# Editing a minibinder against a Legionella DUF3757 protein

The starting design was a 70-residue helical minibinder that lay against the strands and adjoining loops of a DUF3757 domain-containing protein from Legionella.

Target: MNKKLSFLLLALICLSLSLYGYKPSRDYLSSLLRSVPKQLSFCPPTNLVVANQDNPQSFEIKGVHWAIDYHGWQAPEKIGFMQVLNQDNKLVCYYQWPNPKKKGTNLWMTVKLSPTVNTKIIPYGSYWSKNNQLCSAGIDACAYEIRQQ

Starting binder: GLEEFLRQHFTEEEVEYLLRLAEENPEVREILEDYEEDPEYFNPGFQILAELQHQGLIPEETFIEFERRR

Here is the predicted structure of the unmutated complex.
């Protein structure tokens, strides 16, 4: 009795989920596709930051203009990405490497994007925290969109 | 000293916070003194905040707030 009832309930739940989740309307599917931006942007990859560090005022990655903050040191060939901060319609990407003079500490470099007038930075995905202000999950996880207003 | 160094890069409220934190936590004091000892650091305020947050020595909310003022 209970085993047959449990199986029937499980089957009904599975059937309900199939009807509810497997046959979305064309409008629902279109909404999902529109809500996933096709032109996602990211902080610059670490190798391109290193390659462009001698050009600190501006460089371009896939049509996005970035500026490197001068910090007085030459970044080594291998650097790490730490996080990206989104505040006041500005992105700041943080990169780091071990301090050669002091074990256990790091040196830091930032790369900044300030969009032109009539554009807005929209963080995308679930890896952003602190009211979409901070993402530490890696360059590929910390996606954003640059949208015209 | 350390206080004079911090005042060159932070507001009065931030200096008081950082000095109190350094008093309570030897790791923080060591980090702050490392930046004070090496005058070659460009923009040490940025470097300090990034390092403290990276090591989990200040809350993310504090990092976000201090970076907004910069």
């Amino acid at each position: 009795m209970n085993k047959k009832l449990s199986f029937l309930l499980l089957a009904l739940i599975c059937l309900s989920l199939s009807l509810y989740g497997y046959k979305p309307s064309r409008d629902y599917l279109s909404s999902l596709l529109r809500s996933v931006p096709k032109q996602l942007s990211f902080c610059p990859p670490t190798n391109l930051v290193v390659a462009n560090q001698d050009n600190p005022q501006s460089f371009e990655i896939k049509g996005v203009h970035w500026a490197i903050d001068y910090h007085g040191w030459q970044a080594p060939e291998k650097i790490g990405f730490m996080q990206v901060l989104n505040q006041d319609n500005k992105l700041v990407c943080y990169y780091q490497w071990p301090n050669p003079k002091k074990k256990g500490t790091n040196l830091w470099m930032t790369v900044k994007l300030s969009p032109t007038v009539n554009t807005k930075i929209i963080p995308y995905g679930s890896y952003w925290s602190k009211n979409n202000q901070l993402c530490s999950a890696g360059i590929d996880a910390c996606a954003y969109e640059i949208r015209q207003q | 000293g350390l206080e004079e160094f911090l005042r060159q890069h932070f507001t009065e409220e931030e200096v008081e916070y950082l000095l109190r934190l350094a008093e309570e936590n030897p790791e923080v004091r060591e980090i702050l003194e490392d930046y004070e000892e090496d005058p070659e650091y460009f923009n040490p305020g940025f470097q300090i905040l990034a390092e403290l947050q990276h090591q989990g020595l200040i809350p993310e909310e504090t990092f976000i707030e201090f970076e907004r003022r910069r």

The binder's helix 4 rested on target Trp108, and helix 5 covered target Leu85, Tyr94 and Leu134. Acidic residues in helix 3 and the following loop paired with target Lys101 and Lys102.

Every structure and binding effect described here was computed, not measured. Each design was made from the best one so far, called the template, and compared with it.

## Glu30 to Lys, Asp34 to Asn, Phe42 to His, Glu51 to Met

Binder Glu30 and Asp34, in helix 3, formed salt bridges with target Lys102. Loop residue Phe42 lay against target Tyr70 and His71, while Glu51 in helix 4 touched target Thr105 and hydrogen-bonded to Asn106 and Trp108.

These edits probably left the binder holding the target far less tightly. No reliable pose emerged. Removing three acids near a lysine-rich loop may have hurt, but no edit could be singled out.

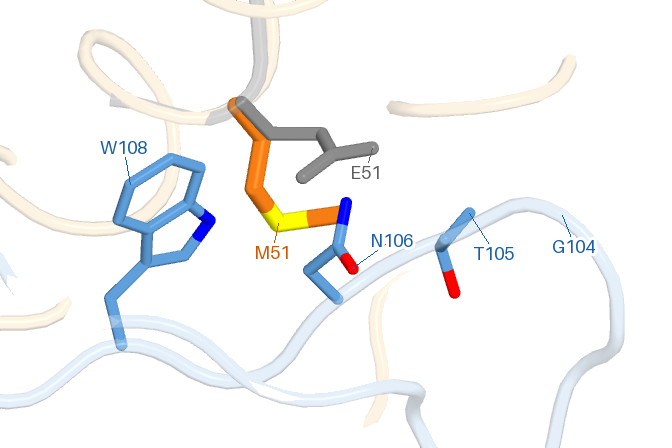
Glu51 to Met, overlaid on the template's pose near target Thr105, Asn106 and Trp108, with the old side chain gray, the new one orange and target residues blue. In every panel, a dashed line is a polar contact in that particular model; only those that persist from model to model count as bonds in the text.

## Asp38 to Lys, Phe42 to Tyr, Ala50 to Gly, Gln55 to Val

In the binder's loop, Asp38 grazed target Lys101 and Phe42 met target Tyr70 and His71. In helix 4, Ala50 sat on target Trp108 and Gln55 hydrogen-bonded to the target's Gly104 backbone.

With these edits, predicted affinity fell sharply, and the binder's placement became uncertain. Repulsion between lysines or a helix loosened by glycine could have contributed.

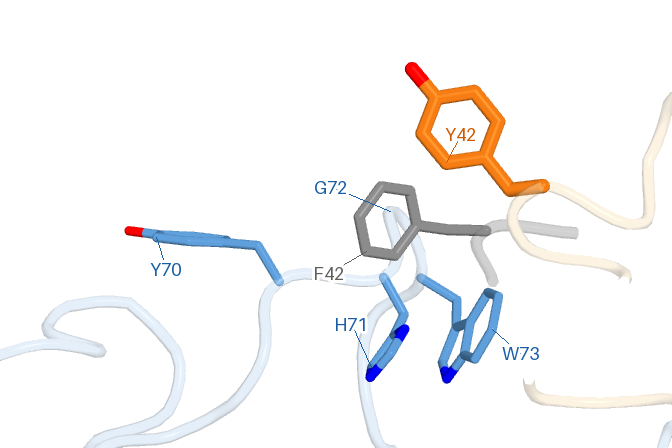
Phe42 to Tyr beside target Tyr70, His71 and Trp73.

## Glu51 to Val

Binder Glu51 hydrogen-bonded to target Trp108 and to both the backbone and side chain of Asn106.

The Val51 variant's affinity probably sank far below the template's. It had no dependable pose. Valine is short, uncharged and unable to form side-chain hydrogen bonds, so this polar site likely needed glutamate's reach and carboxylate.

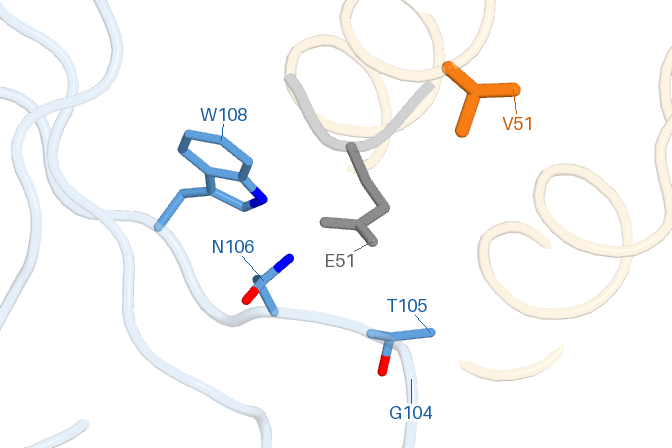
Glu51 to Val, overlaid on the template's pose near target Asn106 and Trp108.

## Ile64 to Thr

Binder Ile64, in helix 5, packed against target Lys130 and Leu134, and its backbone hydrogen-bonded to target Gln87.

Against the template, predicted binding was much worse, and no convincing complex formed. Threonine keeps the same backbone groups, so the likelier cost was a smaller, more polar side chain on a greasy patch.

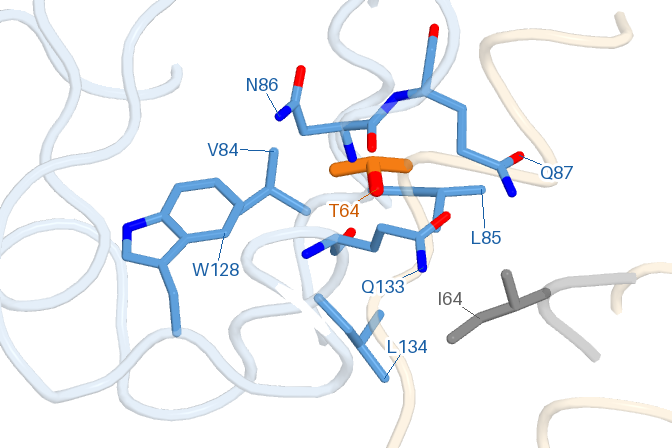
Ile64 to Thr, overlaid on the template's pose near target Leu85, Gln87 and Leu134.

## Phe46 to Val

Binder Phe46, in helix 4, pressed against target Tyr94, Trp108, Met109 and Thr110.

The computed effect on binding was favorable, and this design became the template. Val46 only brushed target Thr110. Binder Ile64 gained target Leu85, while it and Glu61 lost touch with target Lys130. The ring may have crowded the strands despite its many contacts, with valine letting the helices settle.

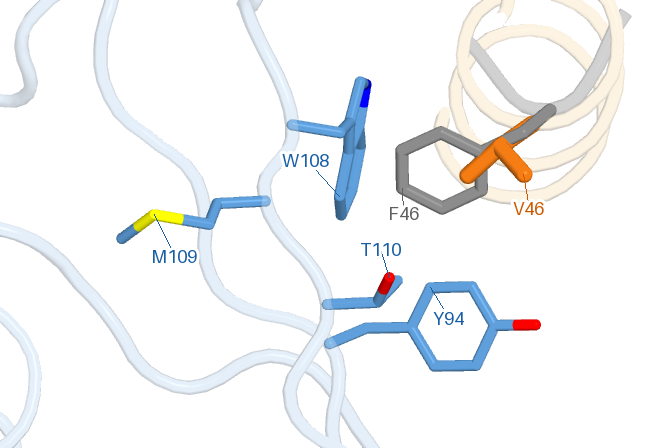
Phe46 to Val beside target Tyr94, Trp108 and Thr110.

## Glu40 to Gln, Glu51 to Asn, Phe63 to Tyr, Glu67 to Lys

Binder Glu40, in the loop, paired with target Lys101, and Glu51 bonded to target Asn106 and Trp108. In helix 5, Phe63 and Glu67 both met target Tyr94, with Glu67 also touching Leu85.

This combination probably loosened binding greatly. The binder found no clear seat. Losing Glu51 was one plausible cause, though two other acids went with it.

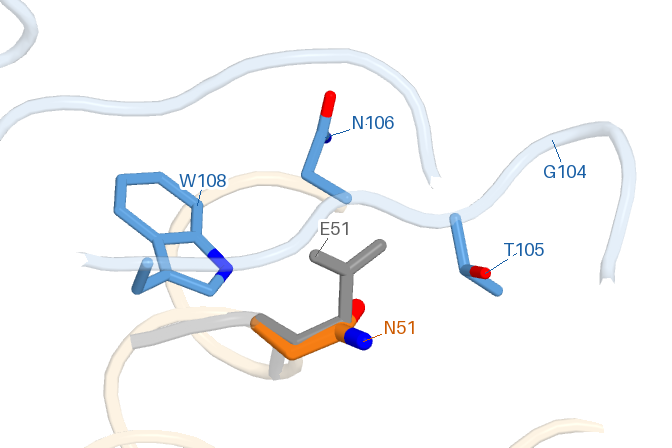
Glu51 to Asn, overlaid on the template's pose near target Asn106 and Trp108.

## His54 to Met

Binder His54, in helix 4, lay against target Met82 and Trp108.

With methionine there, predicted affinity dropped steeply. Met54 touched the same two residues, so the contacts did not explain the loss. The position may have needed a polar group as well as packing.

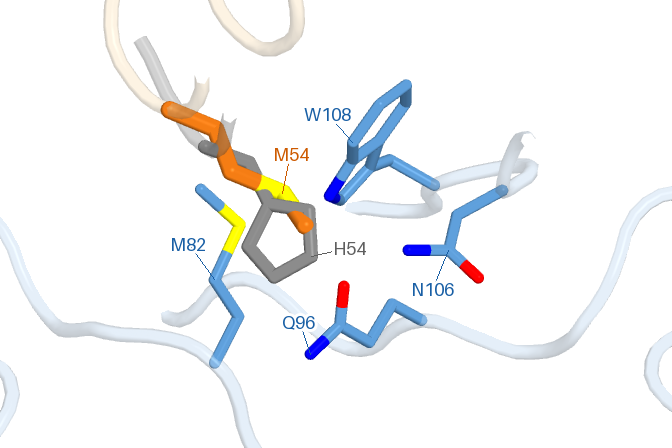
His54 to Met beside target Met82, Gln96 and Trp108.

## Tyr41 to Gln

Binder Tyr41, in the loop, packed against target Trp73 and Leu107 and hydrogen-bonded to Asn99.

The Gln41 variant's expected affinity lay far below the template's. Glutamine kept only the Trp73 contact, and binder Glu40 lost its salt bridge to target Lys101, although binder Gln47 picked up Leu107. Tyrosine's ring and hydroxyl apparently anchored the loop together.

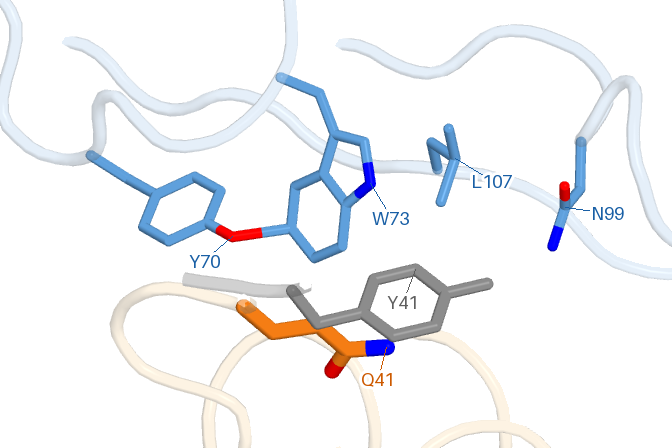
Tyr41 to Gln beside target Trp73, Asn99 and Leu107.

## Phe42 to Met, Gln47 to Leu, Ala50 to Lys, Phe63 to Tyr

Binder Phe42 covered target Tyr70 through Gly72. Gln47, in helix 4, touched target Trp73 and Trp108 and hydrogen-bonded to the latter's backbone. Ala50 sat on target Tyr94 and Trp108, and Phe63 on Tyr94.

Modelled binding was far worse than the template's, with no trustworthy pose. Leucine could not supply the hydrogen bond and lysine may have overfilled alanine's space, but neither was tested alone.

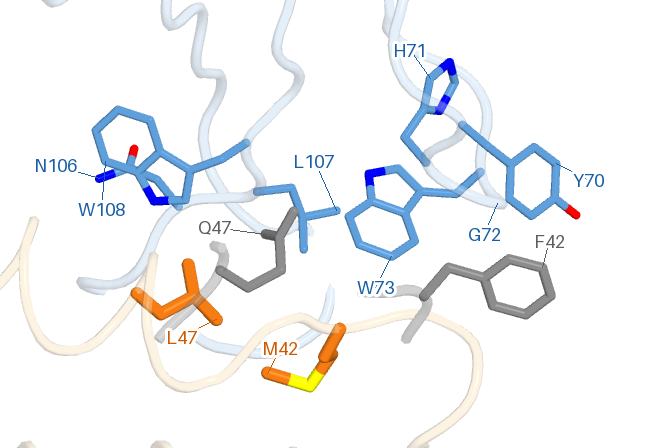
Phe42 to Met and Gln47 to Leu, overlaid on the template's pose near target Tyr70, Trp73 and Trp108.

## Phe42 to Pro

Binder Phe42 rested on target Tyr70, His71 and Gly72.

The predicted effect was favorable, and Pro42 joined Val46 in the template. Proline made no lasting target contact, but binder Gln47 gained target Leu107, and binder Glu60 gained a salt bridge to target Lys130. Proline may have stiffened the loop in a useful shape.

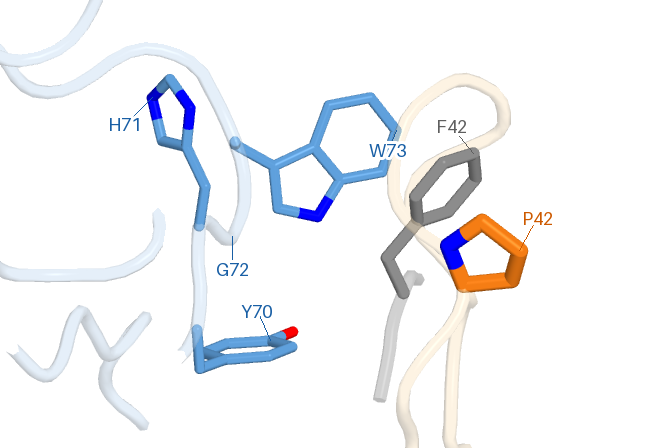
Phe42 to Pro beside target Tyr70, His71 and Gly72.

## Gln47 to Asn

Binder Gln47 packed against target Leu107 and Trp108 and hydrogen-bonded to the Trp108 backbone.

Asparagine probably left binding about as tight, and the template stayed unchanged. Asn47 lost Leu107 but kept both Trp108 interactions, suggesting that the amide mattered more than its length.

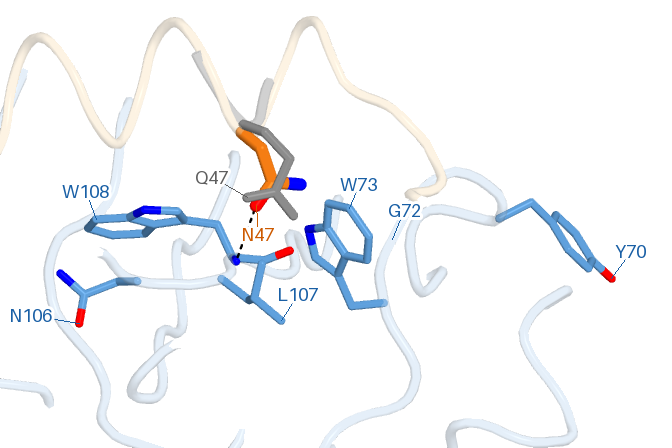
Gln47 to Asn beside target Leu107 and Trp108.

## Tyr35 to Asp, Glu51 to Val, Phe63 to Leu, Glu67 to His

Binder Tyr35, in helix 3, skimmed target Lys102, and Glu51 bonded to target Asn106 and Trp108. Phe63 packed against target Tyr94, to which Glu67 hydrogen-bonded.

Carrying all four edits, the binder lost much of its predicted affinity. Its pose was unresolved. Val51 had been damaging alone, so little could be learned about the other three.

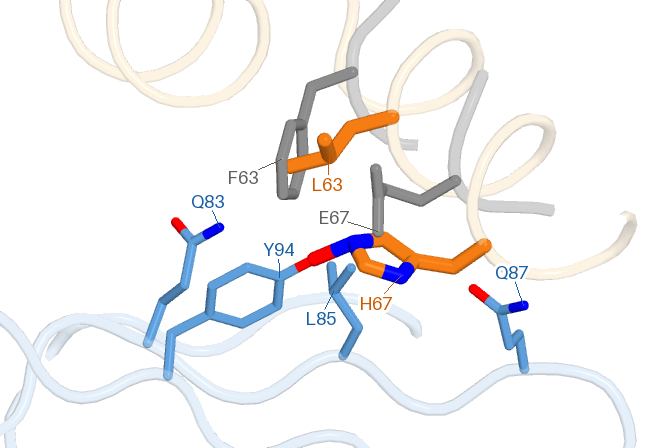
Glu67 to His and Phe63 to Leu, overlaid on the template's pose near target Leu85 and Tyr94.

## Tyr35 to Phe

Binder Tyr35 made only glancing contact with target Lys102.

The Phe35 variant's affinity probably stayed level with the template's, and the edit was not kept. Phe35 brushed target Asn106 and Leu107, and binder Pro42 met target His71. The hydroxyl seemed dispensable.

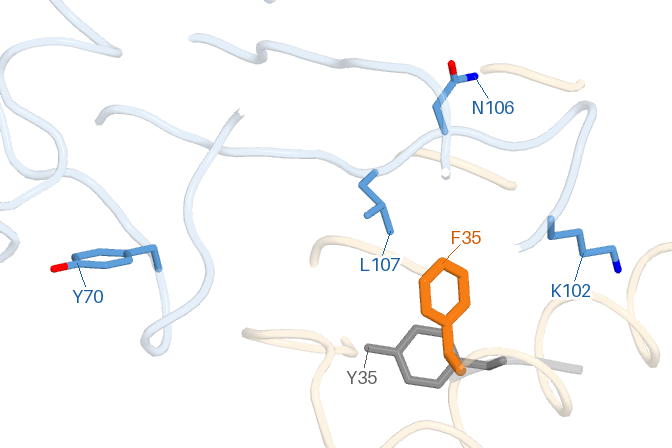
Tyr35 to Phe beside target Lys102, Asn106 and Leu107.

## Ala22 to Gly, Gln47 to Asn, His54 to Gln, Glu60 to Asp

Binder Ala22, in helix 2, had no regular target contact. Gln47 and His54 both touched target Trp108, with His54 also on Met82. Glu60, in helix 5, packed against target Leu134 and formed a salt bridge with Lys130.

Predicted binding was better than the template's, and all four edits were carried forward. Gln54 hydrogen-bonded to target Gln96 while staying on Trp108. Asn47 kept the backbone bond and touched target Trp73, Asp60 kept its packing without the salt bridge, and Gly22 remained out of contact. Binder Glu51 traded its bonds to target Trp108 and the Asn106 backbone for Trp108 packing and a Lys102 salt bridge. Gln54's new bond may have helped, but its contribution was not isolated.

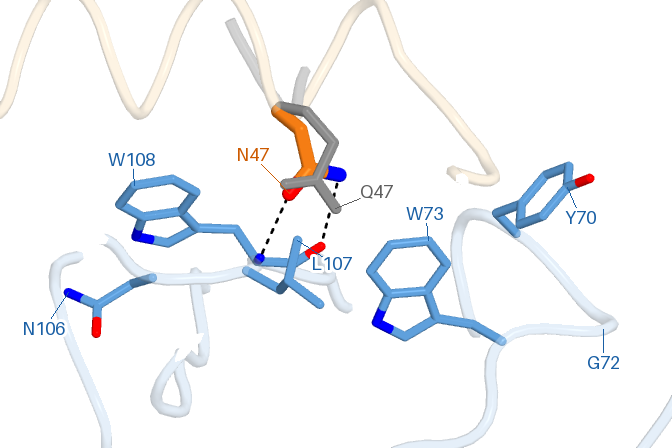
Gln47 to Asn beside target Trp73, Leu107 and Trp108.

## Asp38 to Tyr, Glu40 to Asp, Asn43 to Val, Gln54 to Thr

Binder Asp38 and Glu40 both paired with target Lys101, and loop residue Asn43 grazed target Asp69 and Trp73. Gln54 bonded to target Gln96.

The computed effect on binding was unfavorable. Both salt bridges and the Gln96 bond disappeared. Val43 packed against target Tyr70 and Thr54 against target Met82 and Trp108, which apparently did not compensate.

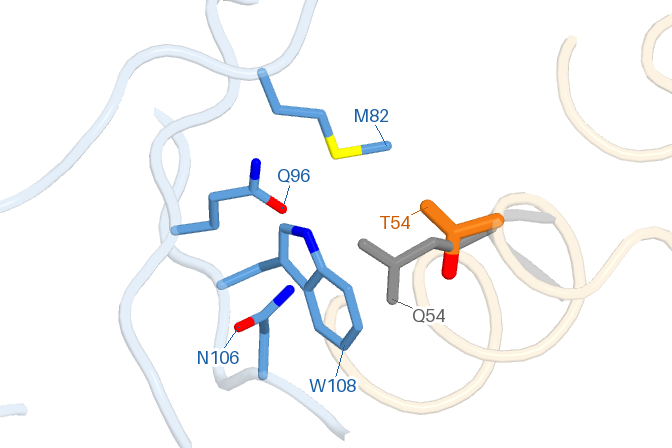
Gln54 to Thr beside target Met82, Gln96 and Trp108.

## Arg70 to Glu

Arg70, the binder's last residue, had only a faint contact with target Lys112.

The charge reversal probably left binding far weaker. Glu70 was equally peripheral, so its own contacts offered no explanation. Elsewhere, binder Asp38 and Glu51 lost their salt bridges and Phe63 left target Leu85, while Asp34 and Gln54 gained packing. The whole binder may have shifted.

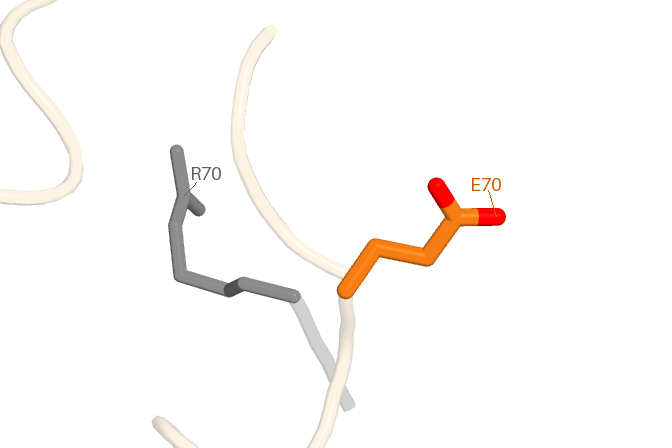
Arg70 to Glu, with no target residue close enough to be drawn.

## Glu40 to His, Glu61 to Leu, Phe63 to Trp, Arg68 to Glu

Binder Glu40 paired with target Lys101. In helix 5, Glu61 paired with target Lys130, Phe63 covered target Leu85 and Tyr94, and Arg68 lay against target Gln87.

With these edits, expected affinity fell heavily, and no credible pose remained. The removal of two salt bridges or the bulk of tryptophan could have been responsible.

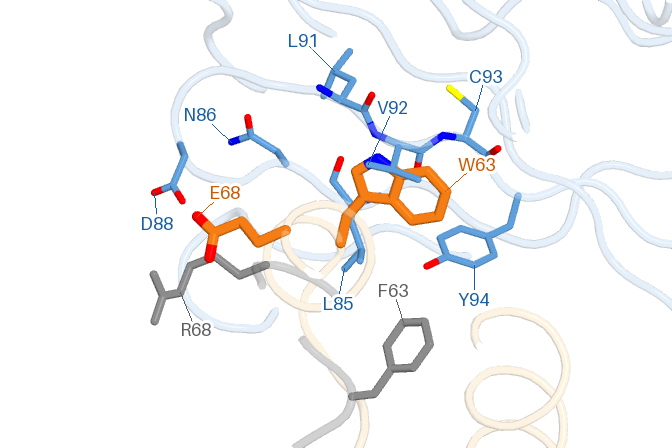
Phe63 to Trp and Arg68 to Glu, overlaid on the template's pose near target Leu85, Asp88 and Tyr94.

## The best design

The best design carried Gly22, Pro42, Val46, Asn47, Gln54 and Asp60. It was predicted to bind far better than the start, through a confidently modelled interface.

Final binder: GLEEFLRQHFTEEEVEYLLRLGEENPEVREILEDYEEDPEYPNPGVNILAELQQQGLIPDETFIEFERRR

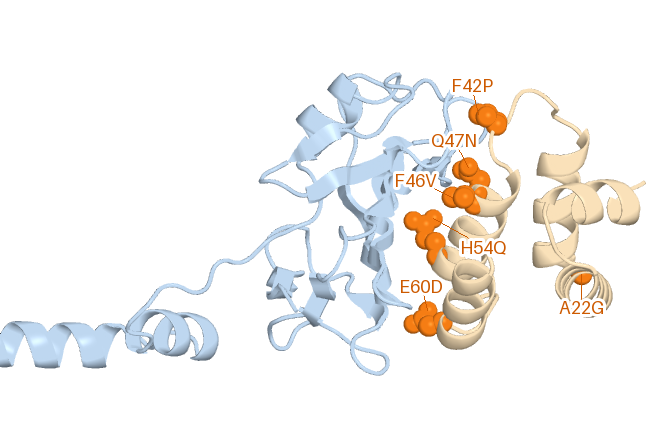
The whole final complex, with the target pale blue, the binder pale orange and side chains that differ from the start as orange spheres.

## What the predictions favor on this target

Around target Trp108, the predictions favored an amide at binder position 47 to bond with the backbone, glutamate at 51, and a polar side chain with some reach at 54. Alanine at 50 fitted closely, though it was never edited alone. The binder's loop did best with Tyr41 against target Asn99 and Leu107, followed by proline at 42. Helix 5 needed hydrophobic Ile64, with Phe63 and Glu67 also covering target Leu85 and Tyr94.

Acids at binder positions 34, 38, 40 and 61 complemented target Lys102, Lys101 and Lys130, although the evidence came only from combined edits. Extra acid was not automatically useful, as glutamate at 70 showed.

The modelled results argued against valine at 51, methionine at 54, glutamine at 41 and threonine at 64. They also argued against keeping phenylalanine at 42 or 46, where smaller side chains did better while touching less of the target.